Substitutions in a minibinder against excinuclease ABC subunit C

The target is excinuclease ABC subunit C from Cyanophyceae, or possibly one domain of it: MSESIEREAEVILHTLASTSFQDCIALSKEFRELPMTAGIYAVKHRTLGILYIGKTRTLRDRFRGGHKALLWAFIEELKATDIRIAFYPLDFVQWRQLSLELERLIIQAVNPPYNVKIPARD

We start from a three-helix minibinder of 77 residues: DEEDDEDEELFLYIILRQLVINHHHDHDEDDEERVERRVERVMRLIREYRKAKRSGGNSSEAREILEEIREALRRFF

Here is the predicted structure of the unmutated complex.
């Protein structure tokens, strides 16, 4: 009867994946459209799908500090207008107790291309 | 006065600069010149990678440059 963390991860993944590109948050100067709250997020491309899954305590600050997934996207010459952010907020308890495992499960399920750390080989 | 392609280049520069700053801010005094030198080096590699990719698509040359980029970025993460 208890909900498993795996089911909670599936709900979050479904939410991130099913959020239409139009409803995702556009990139802007200083990332001011991003909220200052904690949660799990996806960097999404208009046609390629989810490029990166991450977690953060403060979404705007995470991106203002420089984000490797955006760096890689722009190295590969993806357009800024084709990249948006989907976000699933977590409350304090979810963040503190579950966020690391939720992120791990979602990354494992999606295997986004930019979540592979910059490896020694392609 | 529109700069479509240059907007992406500016995004790339800003993101890279923030990554460099955030890795060194607490460690060193604010050495703007050193930050700019590191940023410029990585930007040069990225431009050469893009050029090699467009010329050959494949190629061992592009792969080698990409490896240099990865190595340079590893120091920032």

The site centers on a hydrophobic helical stretch of the target, made up of Leu70, Leu71, Trp72, Phe74 and Ile75. Gly65 and Gly66 lie toward one end, and the charged Glu76, Glu77 and Lys79 toward the other. The binder's first helix runs over target Leu71 and Phe74, its second meets Ile75 and the glutamates, and its third covers Trp72.

Every structure and every change in binding described here is a prediction, and none has been measured. Each variant carries substitutions in the binder and is compared with the parent sequence, the best design up to that point.

1. We begin with Lys53His in the second helix and Phe77Trp at the binder's end. The variant ranks lower. Lys53 forms a salt bridge with target Glu76, whereas the shorter, mostly neutral histidine finds no lasting partner. The tryptophan keeps phenylalanine's contact with target Lys68 and adds Pro119. The missing bridge may be the cost, but either substitution could be responsible.

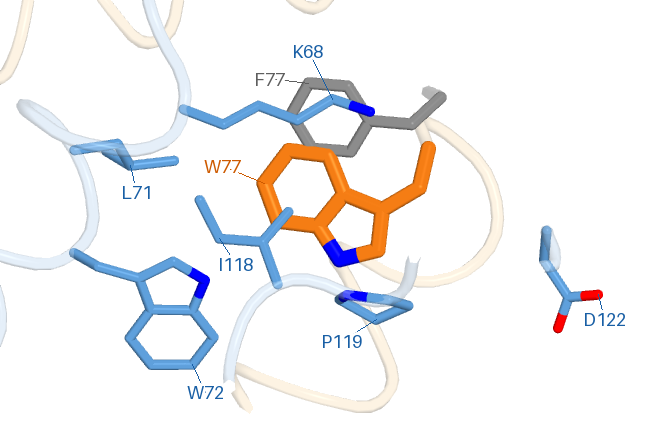
Phe77Trp near target Lys68 and Pro119, with the old side chain in gray, the new one in orange and target residues in blue. Here and below, any dashes link polar atoms that lie close in one sampled model; only those that persist from model to model count as bonds in the text.

2. Glu67Gly, in the third helix, leaves the ranking about where it was. The glutamate pairs with target Arg121, and glycine has no side chain to take its place. That salt bridge apparently contributes little, and we keep the parent sequence.

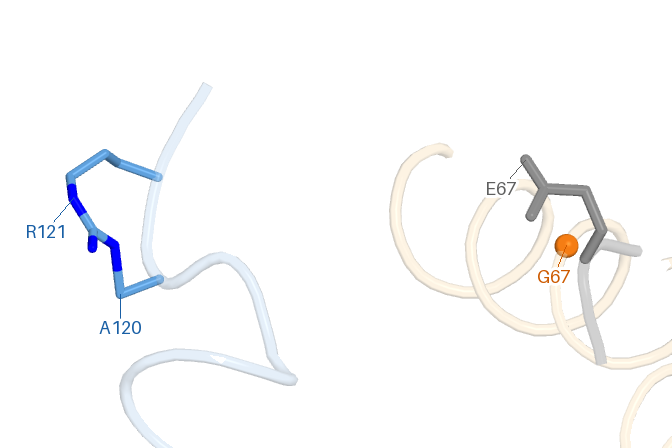
Glu67Gly beside target Ala120 and Arg121.

3. Phe11Leu and Leu19Lys in the first helix, together with Glu67Gln, are predicted to weaken binding. In the parent sequence, Phe11 rests on target Phe74 and Ala80, Leu19 on target Gly66 and Leu71, and Glu67 pairs with target Arg121. The variant cannot be placed reliably, so its contacts are unknown. A smaller side chain at 11 and a charge at 19 could each disturb hydrophobic packing.

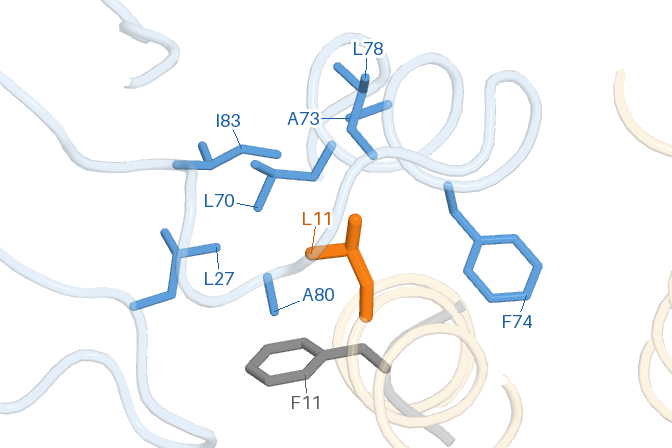
Phe11Leu with target Leu70, Phe74 and Ala80.

4. Phe11Tyr with Ile15Leu, both in the first helix, is inferior by the score. Tyrosine stays on target Phe74 but loses Ala80, while leucine meets the same target residues as isoleucine: Gly66, Leu70, Leu71 and Phe74. Elsewhere, binder Arg50 gains a salt bridge and Lys53 loses one. The added hydroxyl or the altered branching may fit less well, and we cannot separate the two.

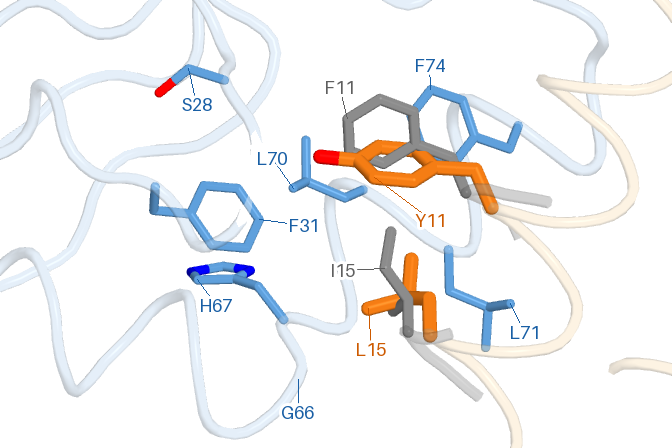
Ile15Leu and Phe11Tyr with target Gly66, Leu70, Leu71 and Phe74.

5. In the second helix, Arg50Glu and Arg54Lys together rank about the same as the parent sequence, which stays. Arg50 hydrogen-bonds to the backbone of target Phe74, and both arginines contact target Glu77. Neither replacement holds a contact, and the binder sits differently. The lost contacts do not explain the even result.

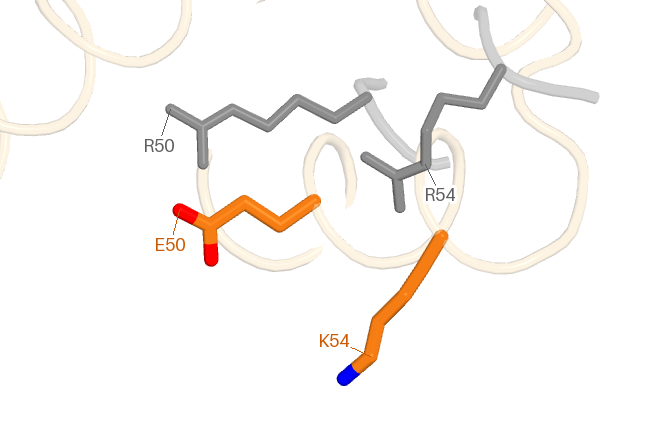
Arg50Glu and Arg54Lys, with the old binder laid onto the new pose and no target residue near enough to draw.

6. The calculation disfavors Ile15Thr combined with Lys53Asn. Of isoleucine's hydrophobic surroundings, the smaller, more polar threonine retains only target Leu71. The asparagine gives up the bridge to target Glu76 and just grazes Glu77. Contact thins on two helices at once, which plausibly accounts for the drop.

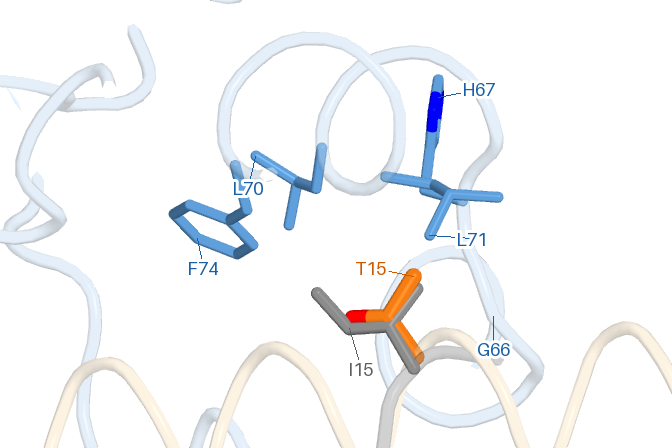
Ile15Thr among target Gly66, Leu70, Leu71 and Phe74.

7. Leu16Ile in the first helix and Arg74Leu in the third make no appreciable difference, and neither is kept. Isoleucine lies against target Leu71 as leucine does, and binder position 74 loses only a glancing contact with target Ala120. Notice that the bridge from binder Lys53 to target Glu76 also disappears, which suggests that it is dispensable.

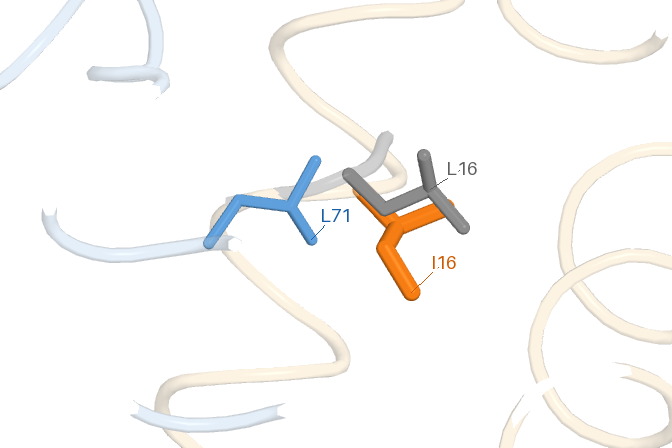
Leu16Ile next to target Leu71.

8. Phe11Lys, Leu16Ile and Phe77Gln rank worse as a set. The original residues lie against target Phe74 and Ala80, Leu71, and Lys68, respectively, but the variant yields no trustworthy arrangement. Since Leu16Ile is tolerated in the previous variant, suspicion falls on the lost aromatic rings, especially where a charged lysine would face target Phe74.

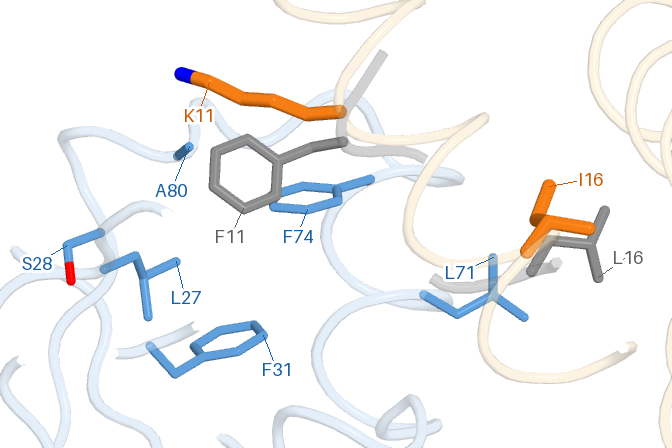
Phe11Lys and Leu16Ile with target Leu71, Phe74 and Ala80.

9. Asn22Asp, alone in the first helix, is predicted to weaken binding. Asparagine hydrogen-bonds to the backbone of target Gly65, which aspartate hardly reaches. An amide can donate a hydrogen bond and a carboxylate cannot, so that is a likely cause. Binder Arg70 also comes close to the like charge of target Lys117.

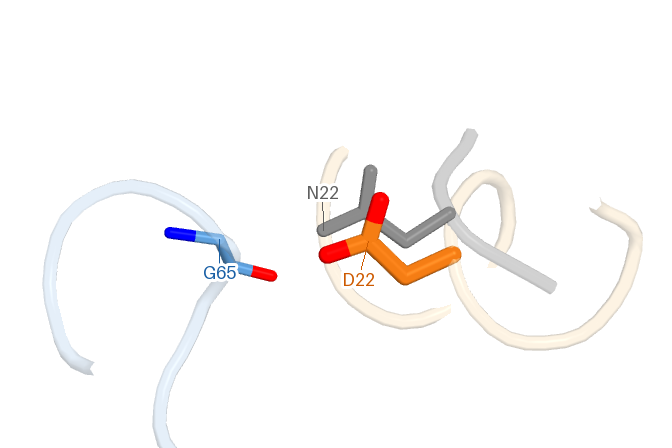
Asn22Asp beside target Gly65.

10. With Leu16Asn, Asn22Arg and Arg54Pro, the variant is roughly level with the parent sequence and does not replace it. Positions 16 and 54 let go of target Leu71 and Glu77, while Arg22 settles on target Gly66 instead of Gly65. The binder shifts, and its Asp4 and Asp7 take over from Glu8 around target Lys79 and Ala80. These gains may offset the losses.

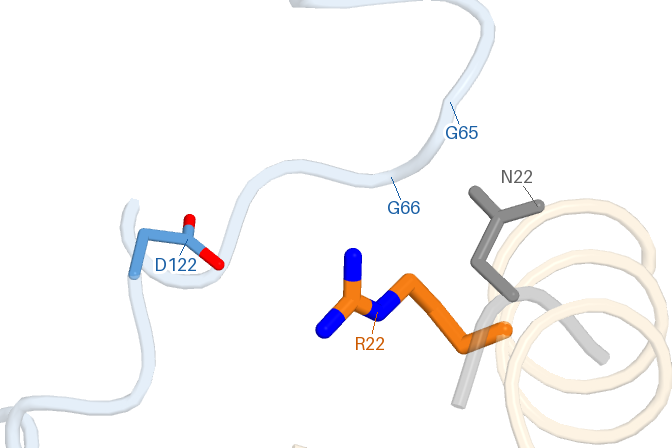
Asn22Arg with target Gly65, Gly66 and Asp122.

11. Leu66His, in the third helix, ranks higher and becomes the parent sequence. Both side chains lie against target Trp72, but histidine offers a flat, polar ring that may suit the indole better. Other contacts appear too: binder Leu19 reaches target Lys68, Tyr49 leans on target Glu76, and Arg50 hydrogen-bonds to the backbone of target Ile75. The benefit may therefore be spread across the interface.

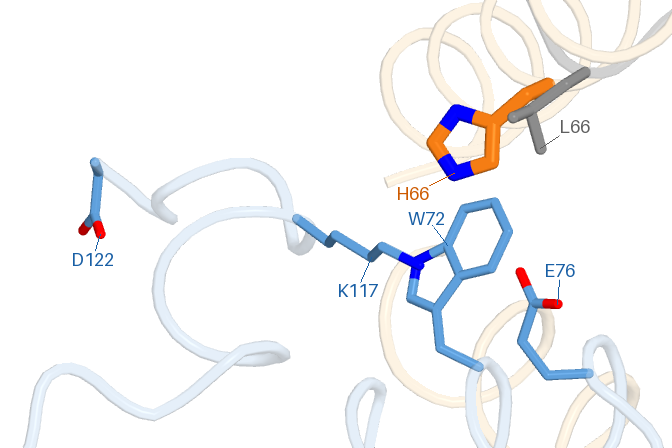
Leu66His near target Trp72, Glu76 and Lys117.

12. Ile14Leu in the first helix, with Arg50Gln in the second, is favored by the calculation, and both are carried forward. Position 14 has no stable contact before or after. Glutamine preserves arginine's hydrogen bonds to the backbone of target Phe74 and Ile75, so these need no positive charge. Binder Leu12 gains target Ile75, while Asp5 loses its bridge to target Lys79. The contacts offer no clear explanation for the gain.

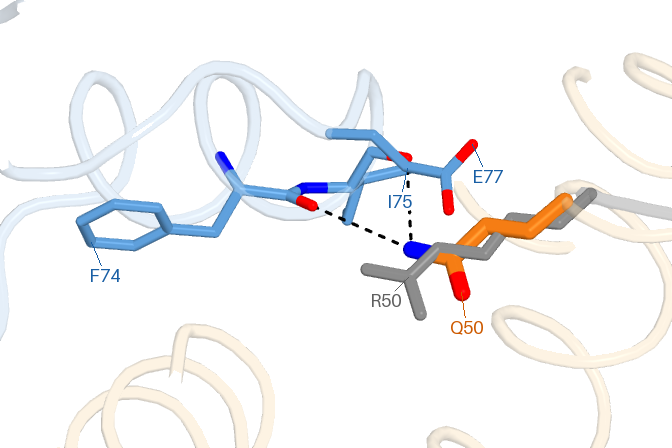
Arg50Gln with target Phe74, Ile75 and Glu77.

13. Phe11Trp, paired with Ile46Glu in the second helix, ranks far lower. The parent sequence has Phe11 on target Phe74 and Ala80, and Ile46 on target Ile75, whereas the variant's placement is too uncertain to read. A carboxylate against a hydrophobic side chain could be costly, and so could the larger ring.

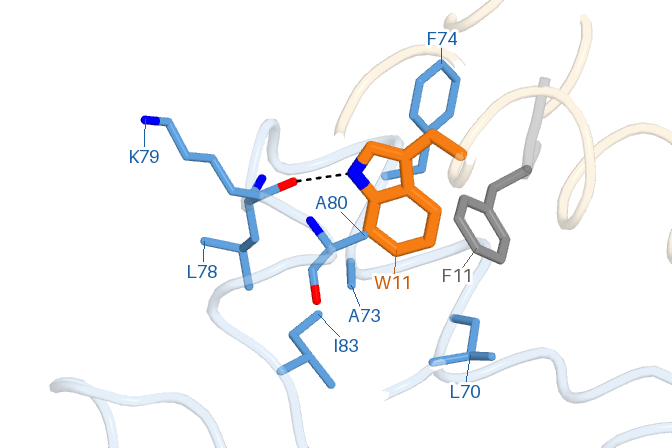
Phe11Trp with target Leu70, Phe74 and Ala80.

14. Phe11Trp by itself is also far inferior by the score. The indole keeps target Phe74 and Ala80, adds Leu70, Ala73, Lys79 and Ile83, and hydrogen-bonds to the backbone of Leu78. But the binder shifts, and its Glu8 loses hold of the target as Asp7 moves in. In this sequence the bulkier ring seems to gain its contacts at the expense of the overall fit.

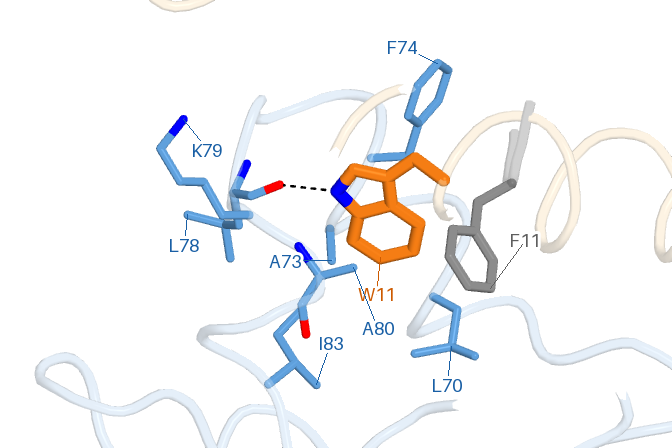
Phe11Trp among target Ala73, Phe74, Leu78, Lys79 and Ile83.

15. Glu8Asp, Arg54Tyr and Leu73Ile, one in each helix, are predicted to weaken binding greatly. Beforehand, Glu8 hydrogen-bonds to the backbone of target Ala80, Arg54 pairs with target Glu77, and Leu73 covers target Leu71 and Trp72. No dependable complex emerges afterward. Shorter reach, lost charge and altered branching are all possible causes.

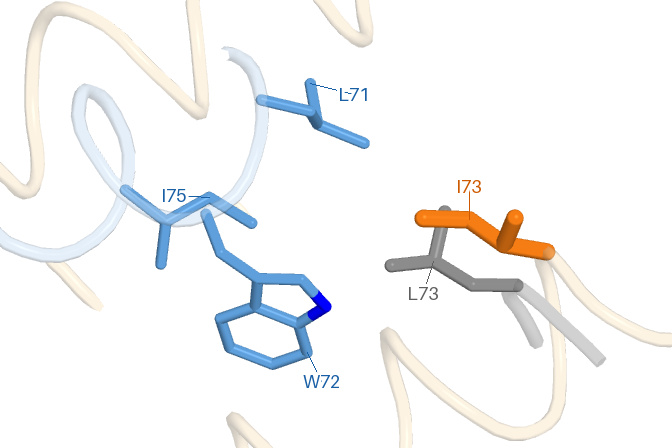
Leu73Ile near target Leu71, Trp72 and Ile75, with the variant laid onto the earlier design's pose.

16. Gln18Leu in the first helix and Ile46Val in the second rank much worse. Leucine keeps glutamine's contact with target Gly66 but not Gly65, and valine still meets target Ile75. The binder moves, and its Glu8, Leu12 and Ile15 each lose some packing. Perhaps the backbone around the glycines prefers a polar neighbor, or valine is too small to brace the second helix.

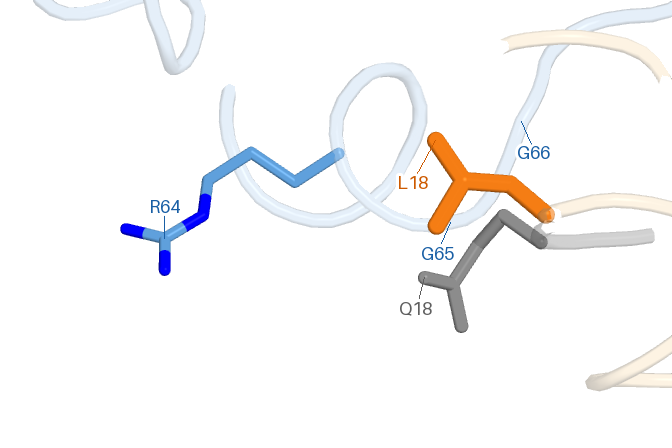
Gln18Leu beside target Arg64, Gly65 and Gly66.

17. Leu12Arg, a single substitution in the first helix, is strongly disfavored by the calculation. Leucine nestles among target Leu71, Phe74 and Ile75, while arginine only brushes Phe74. The binder shifts, bringing its Met43 and Ile46 onto that ring. The likely reason is that this hydrophobic patch offers nothing to compensate a buried charge.

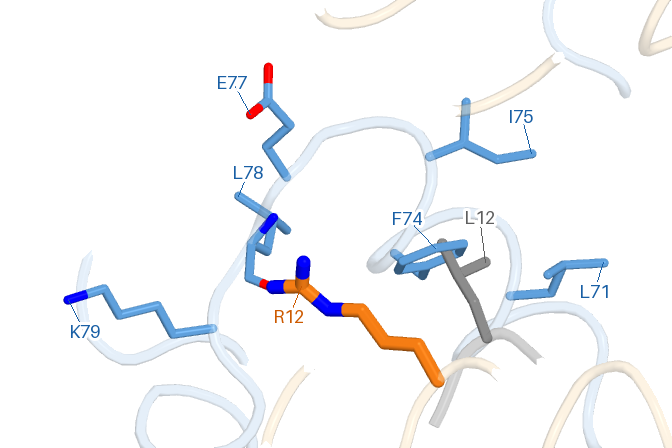
Leu12Arg with target Leu71, Phe74 and Ile75.

18. Glu6Phe and Phe11Tyr in the first helix, with Gln50Asp in the second, rank far lower. Position 6 trades a salt bridge with target Lys29 for packing that includes Leu27, Phe31 and Phe74. In a shifted pose, Tyr11 leaves target Ala80 and hydrogen-bonds to the backbone of Phe63 and His67. Asp50 loses glutamine's backbone bonds, and binder Ile15 comes off target Phe74. The new contacts apparently fail to repay these losses.

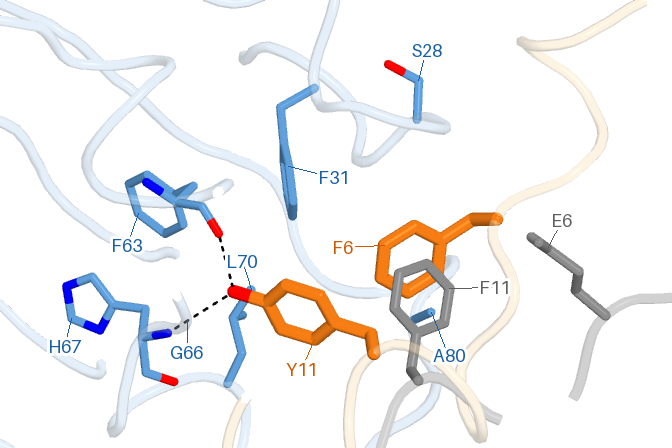
Phe11Tyr and Glu6Phe with target Phe31, Phe63, His67 and Ala80.

19. Phe11Trp, Ile15Thr and Gln18Arg, along one face of the first helix, are predicted to strengthen binding, and all three are kept. Tryptophan retains target Phe74 and Ala80, but now extends to Leu27, Ser28, Lys29 and Phe31. Thr15 keeps only target Leu70 and Leu71. Arg18 stays on target Gly66, adds Phe31 and hydrogen-bonds to the backbone of Lys29, a residue that binder Leu14 now touches too. Recall that Phe11Trp alone ranks far lower against the same parent sequence. Threonine may make room for the ring while arginine secures the loop, although no variant separates their roles.

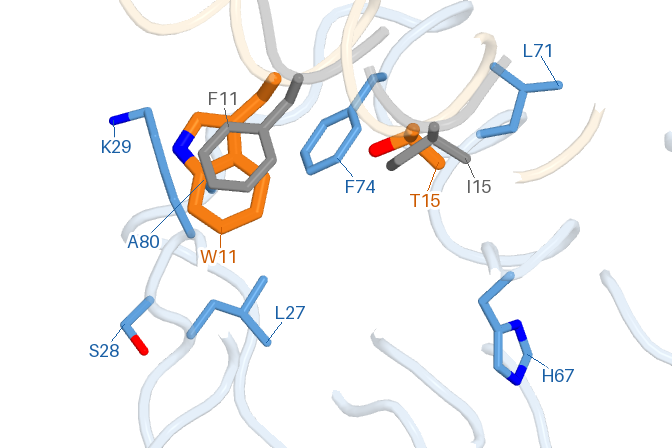
Phe11Trp and Ile15Thr with target Leu27, Ser28, Lys29, Leu71 and Phe74.

This last variant is the best overall. It carries Phe11Trp, Ile14Leu, Ile15Thr, Gln18Arg, Arg50Gln and Leu66His, ranks far higher than the starting design, and has a confidently predicted interface.

Its sequence is: DEEDDEDEELWLYLTLRRLVINHHHDHDEDDEERVERRVERVMRLIREYQKAKRSGGNSSEAREIHEEIREALRRFF

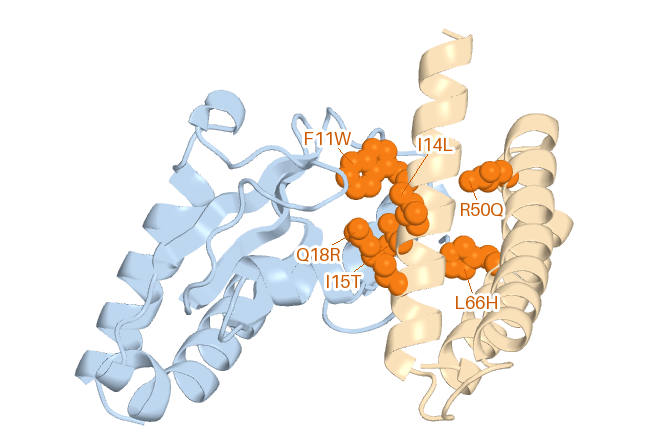
The whole final complex, with the target in pale blue, the binder in pale orange and the side chains that differ from the start as orange spheres.

So what does this target want from a binder? The predictions favor hydrophobic cover for target Leu71, Phe74 and Ile75, supplied here by binder leucines 12, 16, 19 and 73 and by Ile46. They favor histidine over leucine at binder position 66, against target Trp72. At position 50, the best design has a neutral glutamine that donates hydrogen bonds to the target backbone. At position 11 the predictions favor an aromatic ring matched to its neighbors: phenylalanine alongside Ile15 and Gln18 or, better, tryptophan alongside Thr15 and Arg18, which engages the target loop from Leu27 to Phe31.

The predictions argue most directly against arginine at binder position 12, aspartate at 22, and tryptophan at 11 without accompanying changes. Charges at 11, 19 and 46, tyrosine at 11 and leucine at 18 appear only in disfavored combinations, so the case against each is less certain. The salt bridges from binder positions 53, 54 and 67 can each be lost with little change in rank. Added contacts alone are a poor guide, and the favored designs extend the interface while keeping the binder seated on the target's hydrophobic helix.